The target is a response regulator transcription factor from Actinomycetes.

Target sequence: MTERLMDLVSTGRATASPDPRLDRLSEREVEVLTRVGLGETNDEIASALHLSPATARTYVSRILAKLSARDRPELVVIAHRSGLVR

Starting nanobody, numbered sequentially along the chain: QVQLVESGGSLVQPGGSLRLSCAASGRTSSIKTMGWFRQAPGKEREFVAAIILLTGTTNYADSAKGRFTLSRDNTKNTVYLQMNSLKPDDTAVYYCAAAERYNTNLGLYPNLYWGQGTQVTVSS

This is the structural model for those sequences.
């Protein structure tokens, strides 16, 4: 988290925030990312979207790869800075 | 390849209400976010509100919060801006905008589709 997230904050350019890469996600992936940004767990996401927890985890892993994000906190930052969540 | 057509602009008294519509046509499957900007005479175009069509997530400028409500009807590729408690300062040409990205911060994007605008005048 520390150095990469500090770079994003210190520059203030929002180079990660208005990132066009979200348009490469499938609709289901956008729904999952939205819920990650709201702080939901994989179990909560699975329940809300009628998925198994294993499937929800697979979606999160796929989103991480597509967005070149290292972990879930980075996905939360992306969701907020892109305006996907308020 | 995307056309946006606004309607509903009118003359209204202070305190009144007005509903704007924006219908999208053409390659609408690529459109992820729609919203509204406005431009008063002698001022720069300013962001009003945006909605992500898939999720319904909205973002409102401070001047619009509490008075304006943005909604969508995906079956008609249309968004609506319900404007209540209108004030003379709301007088402007209102432009519909659309983006091929999931992002309600439309004011940061250089590549928006634009409508031709609809005039809203709030005057006694």
């Amino acid at each position: 988290m520390t150095e990469r997230l500090m770079d994003l904050v210190s520059t203030g350019r929002a180079t990660a925030s208005p990132d066009p890469r979200l348009d490469r996600l499938s609709e289901r992936e956008v729904e999952v990312l939205t819920r990650v940004g709201l702080g939901e767990t994989n179990d909560e996401i699975a329940s809300a979207l009628h998925l198994s927890p294993a499937t929800a985890r697979t979606y999160v892993s796929r989103i991480l790869a597509k967005l070149s994000a290292r972990d879930r906190p980075e996905l939360v930052v992306i969701a907020h800075r892109s305006g996907l969540v308020r | 390849q995307v056309q946006l057509v606004e309607s509903g602009g009118s003359l209204v008294q202070p305190g009144g209400s007005l509903r704007l519509s924006c219908a999208a046509s053409g390659r609408t499957s690529s459109i992820k976010t729609m919203g509204w900007f406005r431009q008063a005479p002698g001022k720069e175009r300013e962001f009003v509100a945006a909605i992500i069509l898939l999720t319904g997530t909205t973002n409102y400028a401070d001047s619009a919060k509490g008075r304006f409500t943005l909604s969508r009807d995906n079956t008609k590729n249309t968004v609506y801006l319900q404007m209540n408690s209108l004030k003379p300062d709301d007088t402007a040409v209102y432009y519909c905008a659309a983006a091929e990205r999931y992002n309600t911060n439309l004011g940061l994007y250089p590549n928006l589709y634009w409508g031709q605008g609809t005039q809203v005048t709030v005057s006694s």

All structures and effects described here are computed predictions, and none comes from a binding experiment.

## Mutant 1: R101M+T104Q

In the binder's CDR3, Arg101 grazes target Pro18, Pro20 and Asp23, while Thr104 hydrogen-bonds to the backbone of target Gly83. With both replaced, predicted affinity falls below that of the start. Met101 rests on target Pro18, and Gln104 bonds to the target backbone at Gly83 and Leu84 and touches Val85. These reasonable-looking contacts don't explain the loss.

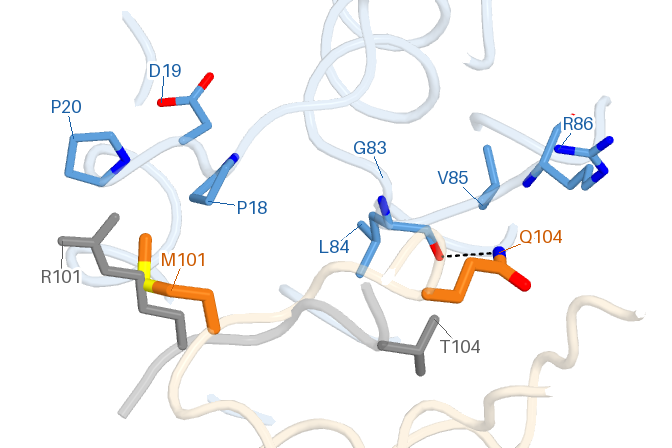
R101M+T104Q near target Pro18, Gly83 and Leu84, with old side chains gray, new ones orange and target residues blue. Dashes in these pictures mark polar contacts in a single prediction; the text goes by what most predictions agree on, which may be fewer bonds.

## Mutant 2: T57V+N103K

Thr57 in CDR2 lightly touches target Leu84 and Val85, and Asn103 in CDR3 hydrogen-bonds to the backbone of target Ser82. This pair is expected to hurt badly. No reliable binding pose emerges. Lysine may be too long for that backbone bond, though either change could be responsible.

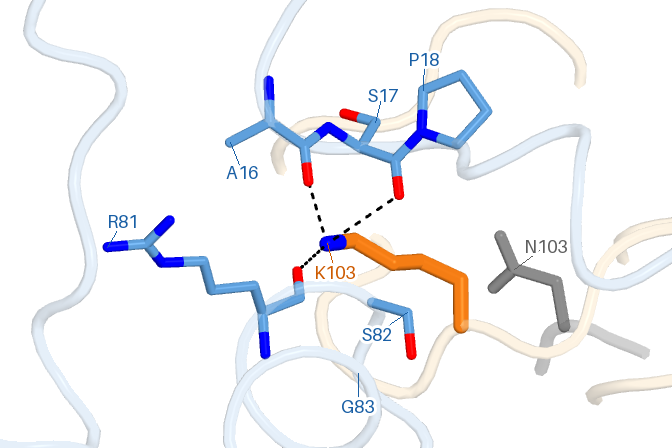
N103K beside target Pro18, Ser82 and Gly83.

## Mutant 3: R101M+Y102M

Methionines replace the loosely engaged Arg101 and its neighbor Tyr102, which leans on target Val30. Predicted affinity falls sharply, and the binder cannot be placed with confidence. Losing both a charge and an aromatic ring may leave CDR3 poorly anchored.

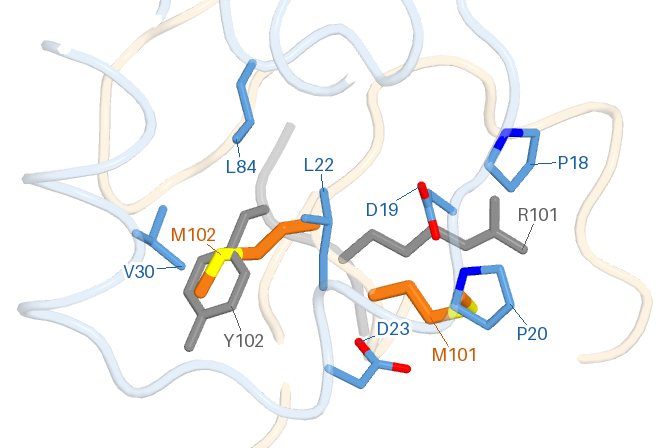
R101M+Y102M near target Pro18, Asp23 and Val30.

## Mutant 4: L54R

Leu54 in CDR2 lies against Glu27, Val30 and Glu31 on a target helix. Arginine here is predicted to diminish binding greatly, leaving no dependable pose. Nearby glutamates make a positive charge tempting, but leucine probably uses their carbon stems, together with Val30, as a hydrophobic seat.

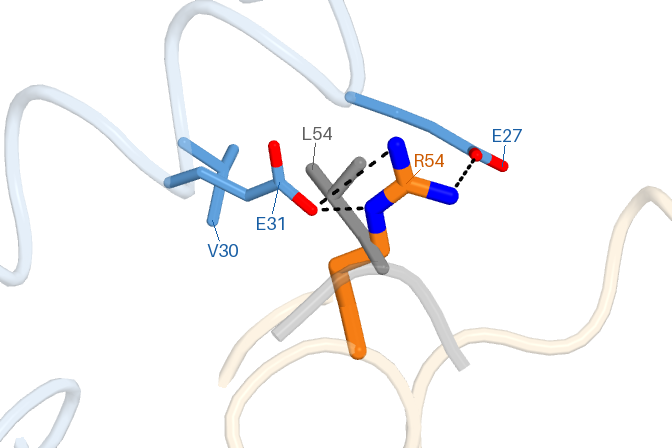
L54R against target Glu27, Val30 and Glu31.

## Mutant 5: T57G+N103V

Glycine replaces Thr57, which skims target Leu84 and Val85, and valine replaces Asn103, the partner of target Ser82. Predicted affinity falls steeply, with no trustworthy complex to inspect. Valine's side chain cannot hydrogen-bond and glycine may loosen CDR2, so both are suspects.

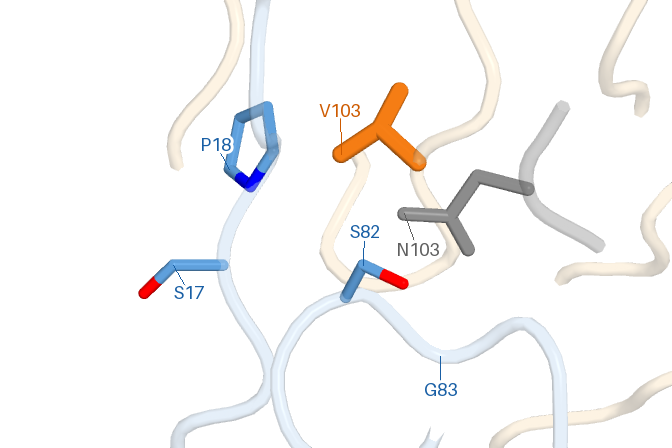
N103V near target Pro18 and Ser82.

## Mutant 6: I52V+T58Y

In CDR2, Ile52 presses on target Leu84 and Thr58 just reaches target Arg86. Together these changes are expected to hurt. Val52 hardly meets Leu84, and Tyr58 engages Arg86 no better than threonine does. The likely cost is thinner hydrophobic packing at position 52, though that change isn't tested alone.

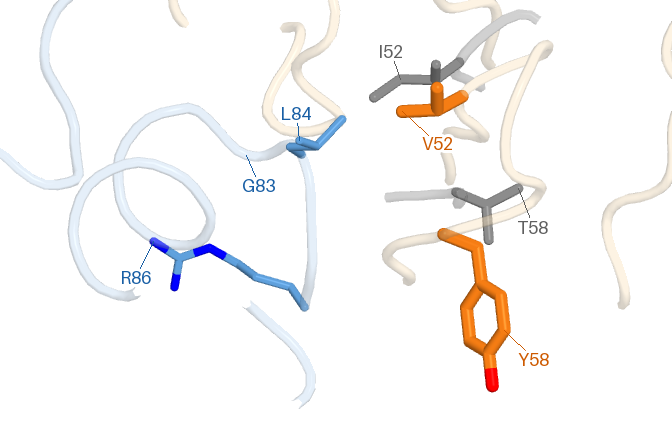
I52V+T58Y beside target Leu84 and Arg86.

## Mutant 7: N105Y+G107E

Both positions are in CDR3, where Asn105 brushes target Gly83 and Gly107 has no consistent contact. Predicted affinity rises, making this the best design so far. Tyr105 spreads across target Ala16, Gly83 and Arg86, while Glu107 finds no stable partner. The larger ring plausibly fills unused space, but the gain belongs to the pair, and both carry forward.

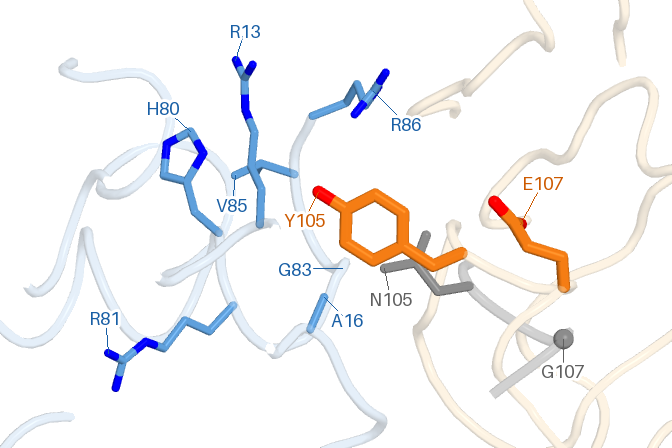
N105Y+G107E with target Ala16, Gly83 and Arg86.

## Mutant 8: T55V+L108N

Thr55 in CDR2 sits on target Thr34, and Leu108 in CDR3 on target Ala16. The combination is predicted to boost binding, so both changes join the best design so far. Val55 touches target Glu31 as well as Thr34, and Asn108 hydrogen-bonds to the Ala16 backbone. Either may contribute, through nonpolar packing on the helix or a polar partner for exposed loop backbone.

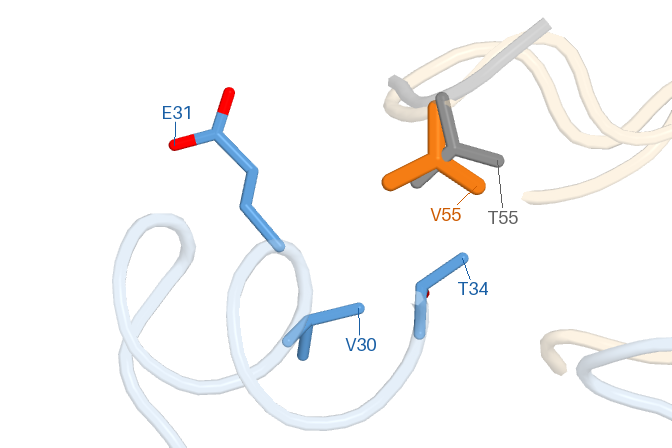
T55V against target Glu31 and Thr34.

## Mutant 9: Y102F+Y105K

In the best design so far, Tyr102 contacts target Leu22, Val30 and Leu84, and Tyr105 covers target Arg13, Ala16, Gly83 and Arg86. Replacing them is expected to hurt. Phe102 keeps only Val30, while Lys105 keeps Gly83 and bonds to the backbone of target Arg81. Binder Asn103 regains its bond to target Ser82, but binder Thr57, Asn59 and Arg101 lose packing, suggesting a generally looser fit.

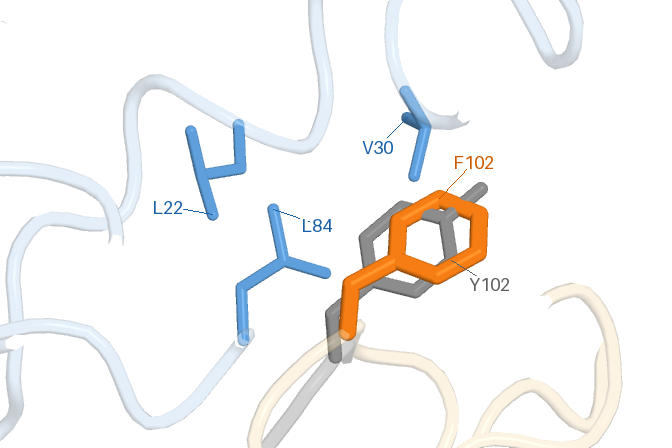
Y102F among target Leu22, Val30 and Leu84.

## Mutant 10: L54H+Y102I

Binder Leu54 and Tyr102 share target Val30, with the leucine also on target Glu27 and Glu31, and the tyrosine on Leu22 and Leu84. Changing both is predicted to diminish binding severely. No convincing pose remains. Histidine, like arginine, may be too polar for position 54, although the lost tyrosine could matter too.

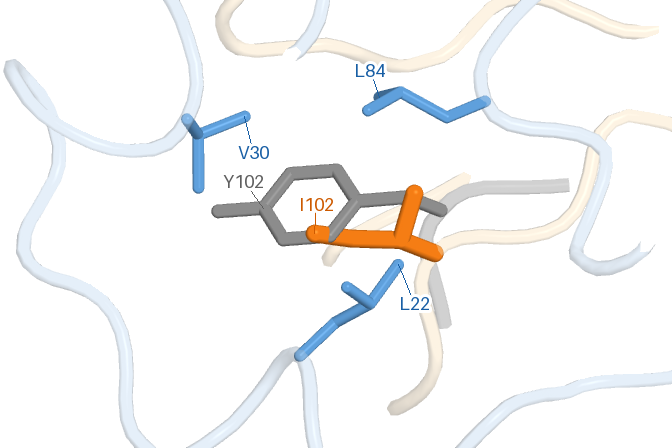
Y102I near target Leu22, Val30 and Leu84.

## Mutant 11: N103D

Binder Asn103 currently rests against target Pro18. With aspartate, predicted affinity falls. Asp103 only skims target Ser82 and Gly83, and amid other rearrangements binder Thr104 loses its main-chain bond to Gly83. Aspartate's side chain cannot donate a hydrogen bond, and its charge probably sits poorly beside backbone carbonyls.

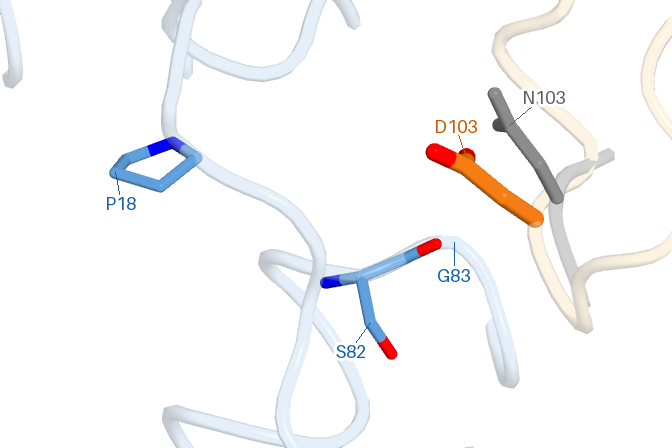
N103D beside target Pro18, Ser82 and Gly83.

## Mutant 12: T57I

Binder Thr57 lies against target Val85. Isoleucine here is expected to hurt. It contacts target Thr34 and Leu38 instead, which suggests that a bulkier side chain without a hydroxyl fits less well along the target's C-terminal tail.

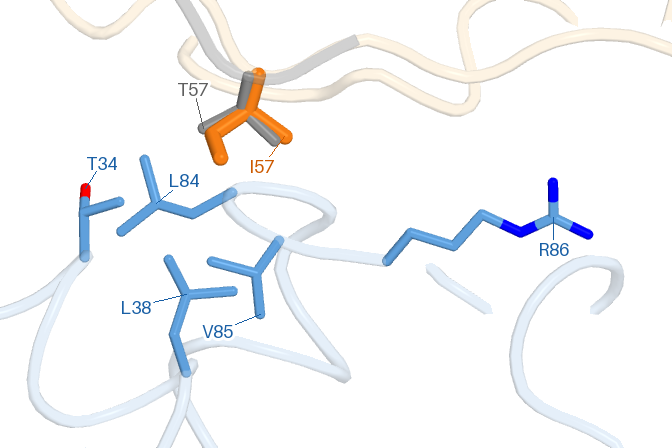
T57I with target Thr34, Leu38 and Val85.

## Mutant 13: N59K+Y105K

Asn59 in CDR2 touches and hydrogen-bonds to target Arg86, and binder Tyr105 spans target Arg13, Ala16, Gly83 and Arg86. Two lysines are predicted to diminish binding. Lys59 scarcely reaches Arg86, Lys105 retains Gly83 and bonds to the backbone of target His80, and binder Asn108 loses its Ala16 bond. Repulsion from the target's arginines is a plausible cause.

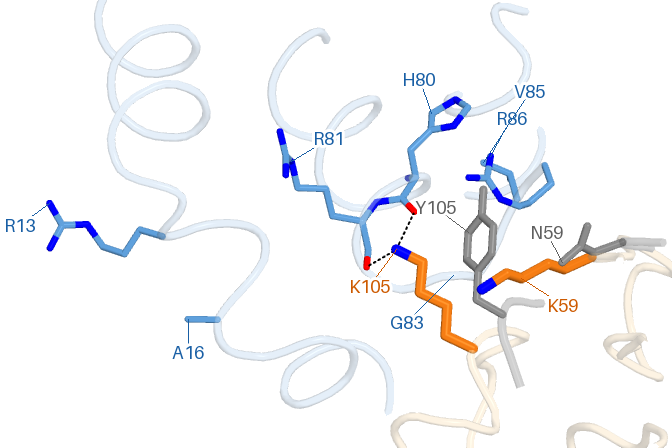
N59K+Y105K near target Arg13, His80 and Arg86.

## Mutant 14: T58V+T104D

Binder Thr58 grazes target Arg86, while Thr104 bonds to the backbone of target Gly83 through both main chain and side chain. Predicted affinity falls for this mutant. Val58 gains a backbone bond to Arg86, but Asp104 merely touches Gly83, and binder Tyr105, Asn108 and Tyr109 lose contacts. The disruption in CDR3 probably outweighs the gains in CDR2.

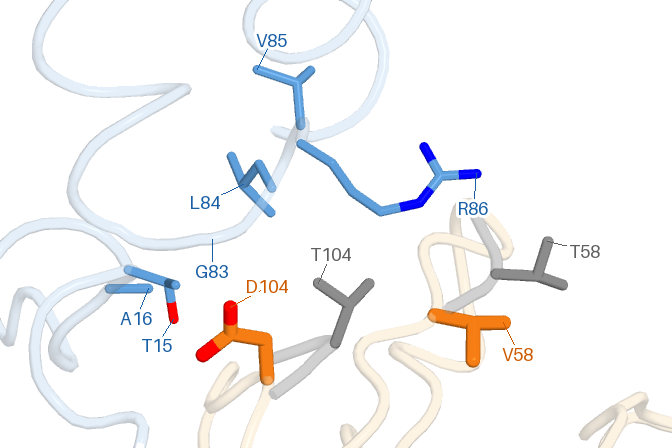
T58V+T104D beside target Gly83 and Arg86.

## Mutant 15: T104E+Y105F

These changes replace Thr104, bonded to target Gly83, and remove the hydroxyl from Tyr105, which covers target Arg13, Ala16, Gly83 and Arg86. They are expected to hurt greatly. The binder shifts, and neither new residue holds a steady contact. Losing the Gly83 bonds may unseat the loop, but the phenylalanine's share can't be separated.

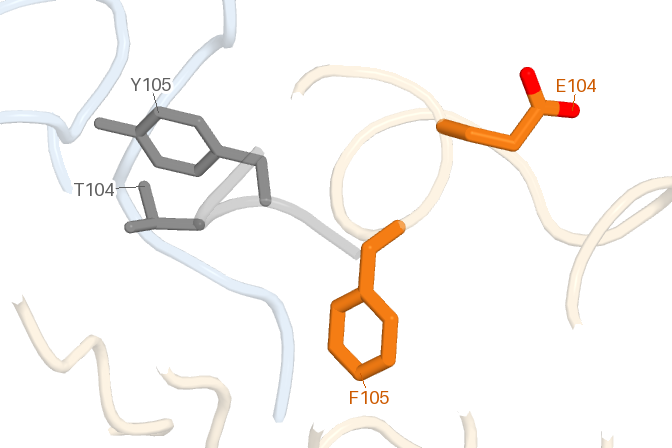
T104E+Y105F, with the old binder laid onto the new pose and no target residue close enough to draw.

## Mutant 16: N103S

Serine shortens binder Asn103, which sits on target Pro18. Predicted affinity rises markedly, and this becomes the best design so far. Ser103 keeps Pro18 while also hydrogen-bonding to the backbone of target Ser82. Binder Thr57, Arg101 and Tyr105 gain packing, though Tyr102 loses target Leu84. A small, neutral hydrogen-bond donor apparently lets CDR3 settle closer, consistent with the losses in mutants carrying lysine, valine or aspartate here.

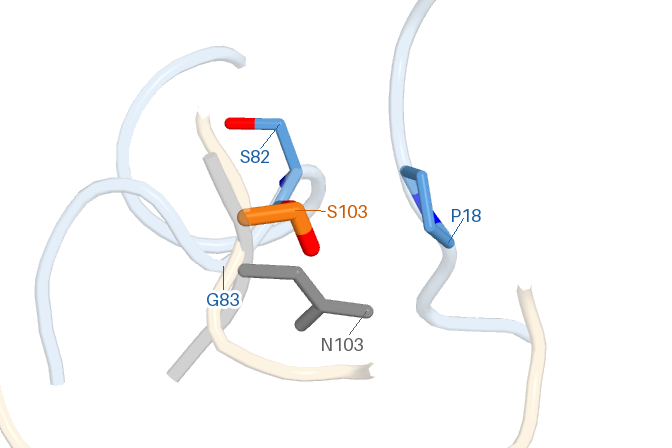
N103S beside target Pro18, Ser82 and Gly83.

## Mutant 17: Y102I

Binder Tyr102 now rests on target Leu22 and Val30. Isoleucine alone is predicted to diminish binding. It touches the same residues, so the contacts offer no clear explanation, though a flat ring may cover them better.

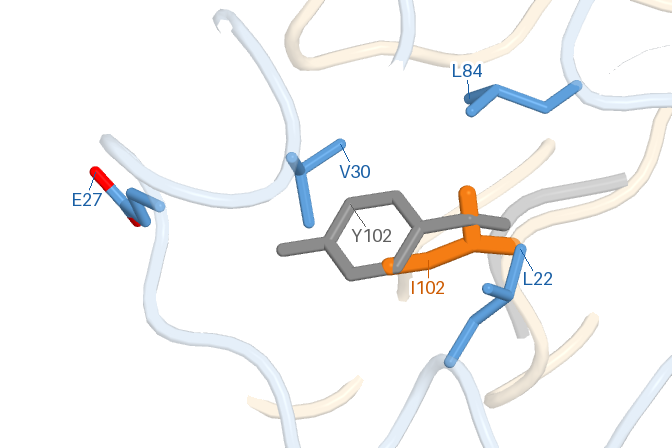
Y102I with target Leu22, Glu27, Val30 and Leu84.

## What this target wants

The best design overall is mutant 16, which carries T55V+N103S+N105Y+G107E+L108N. Its predicted affinity is far above that of the start, and its interface is modelled with confidence.

Final sequence: QVQLVESGGSLVQPGGSLRLSCAASGRTSSIKTMGWFRQAPGKEREFVAAIILLVGTTNYADSAKGRFTLSRDNTKNTVYLQMNSLKPDDTAVYYCAAAERYSTYLENYPNLYWGQGTQVTVSS

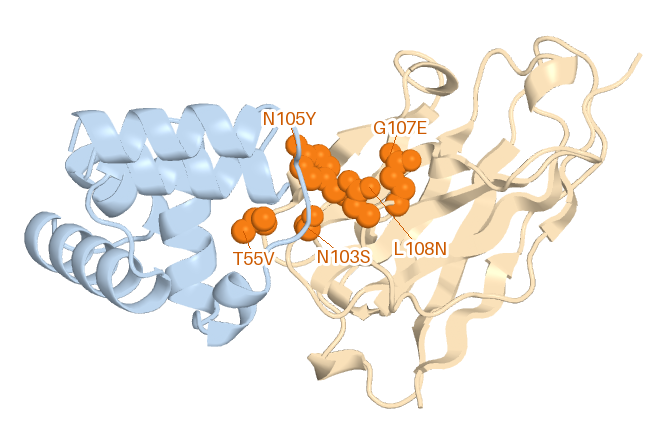
The whole final complex, with the target pale blue, the binder pale orange and side chains that differ from the start as orange spheres.

In CDR3, the predictions favor small, neutral polar residues that bond to the target's backbone: Ser103 to Ser82, Thr104 to Gly83 and Asn108 to Ala16. Of these, only Ser103 is supported by a single change. Around them, binder Tyr102 covers target Leu22 and Val30, Tyr105 bridges the target's Ala16 and Gly83 loops, and Tyr109 meets target Pro18. Binder Arg101 adds a salt bridge to target Asp23.

In CDR2, they favor aliphatic side chains, with Leu54 and Val55 on the target helix from Glu27 to Thr34 and Ile52 on target Leu84. The polar Thr57 and Asn59 suit the target's tail from Leu84 to Arg86.

The predictions argue against arginine at binder position 54, aspartate at 103, and isoleucine at 57 or 102. Paired changes also suggest avoiding acidic or longer side chains at 104, lysine at 59, 103 or 105, and a smaller residue at 52.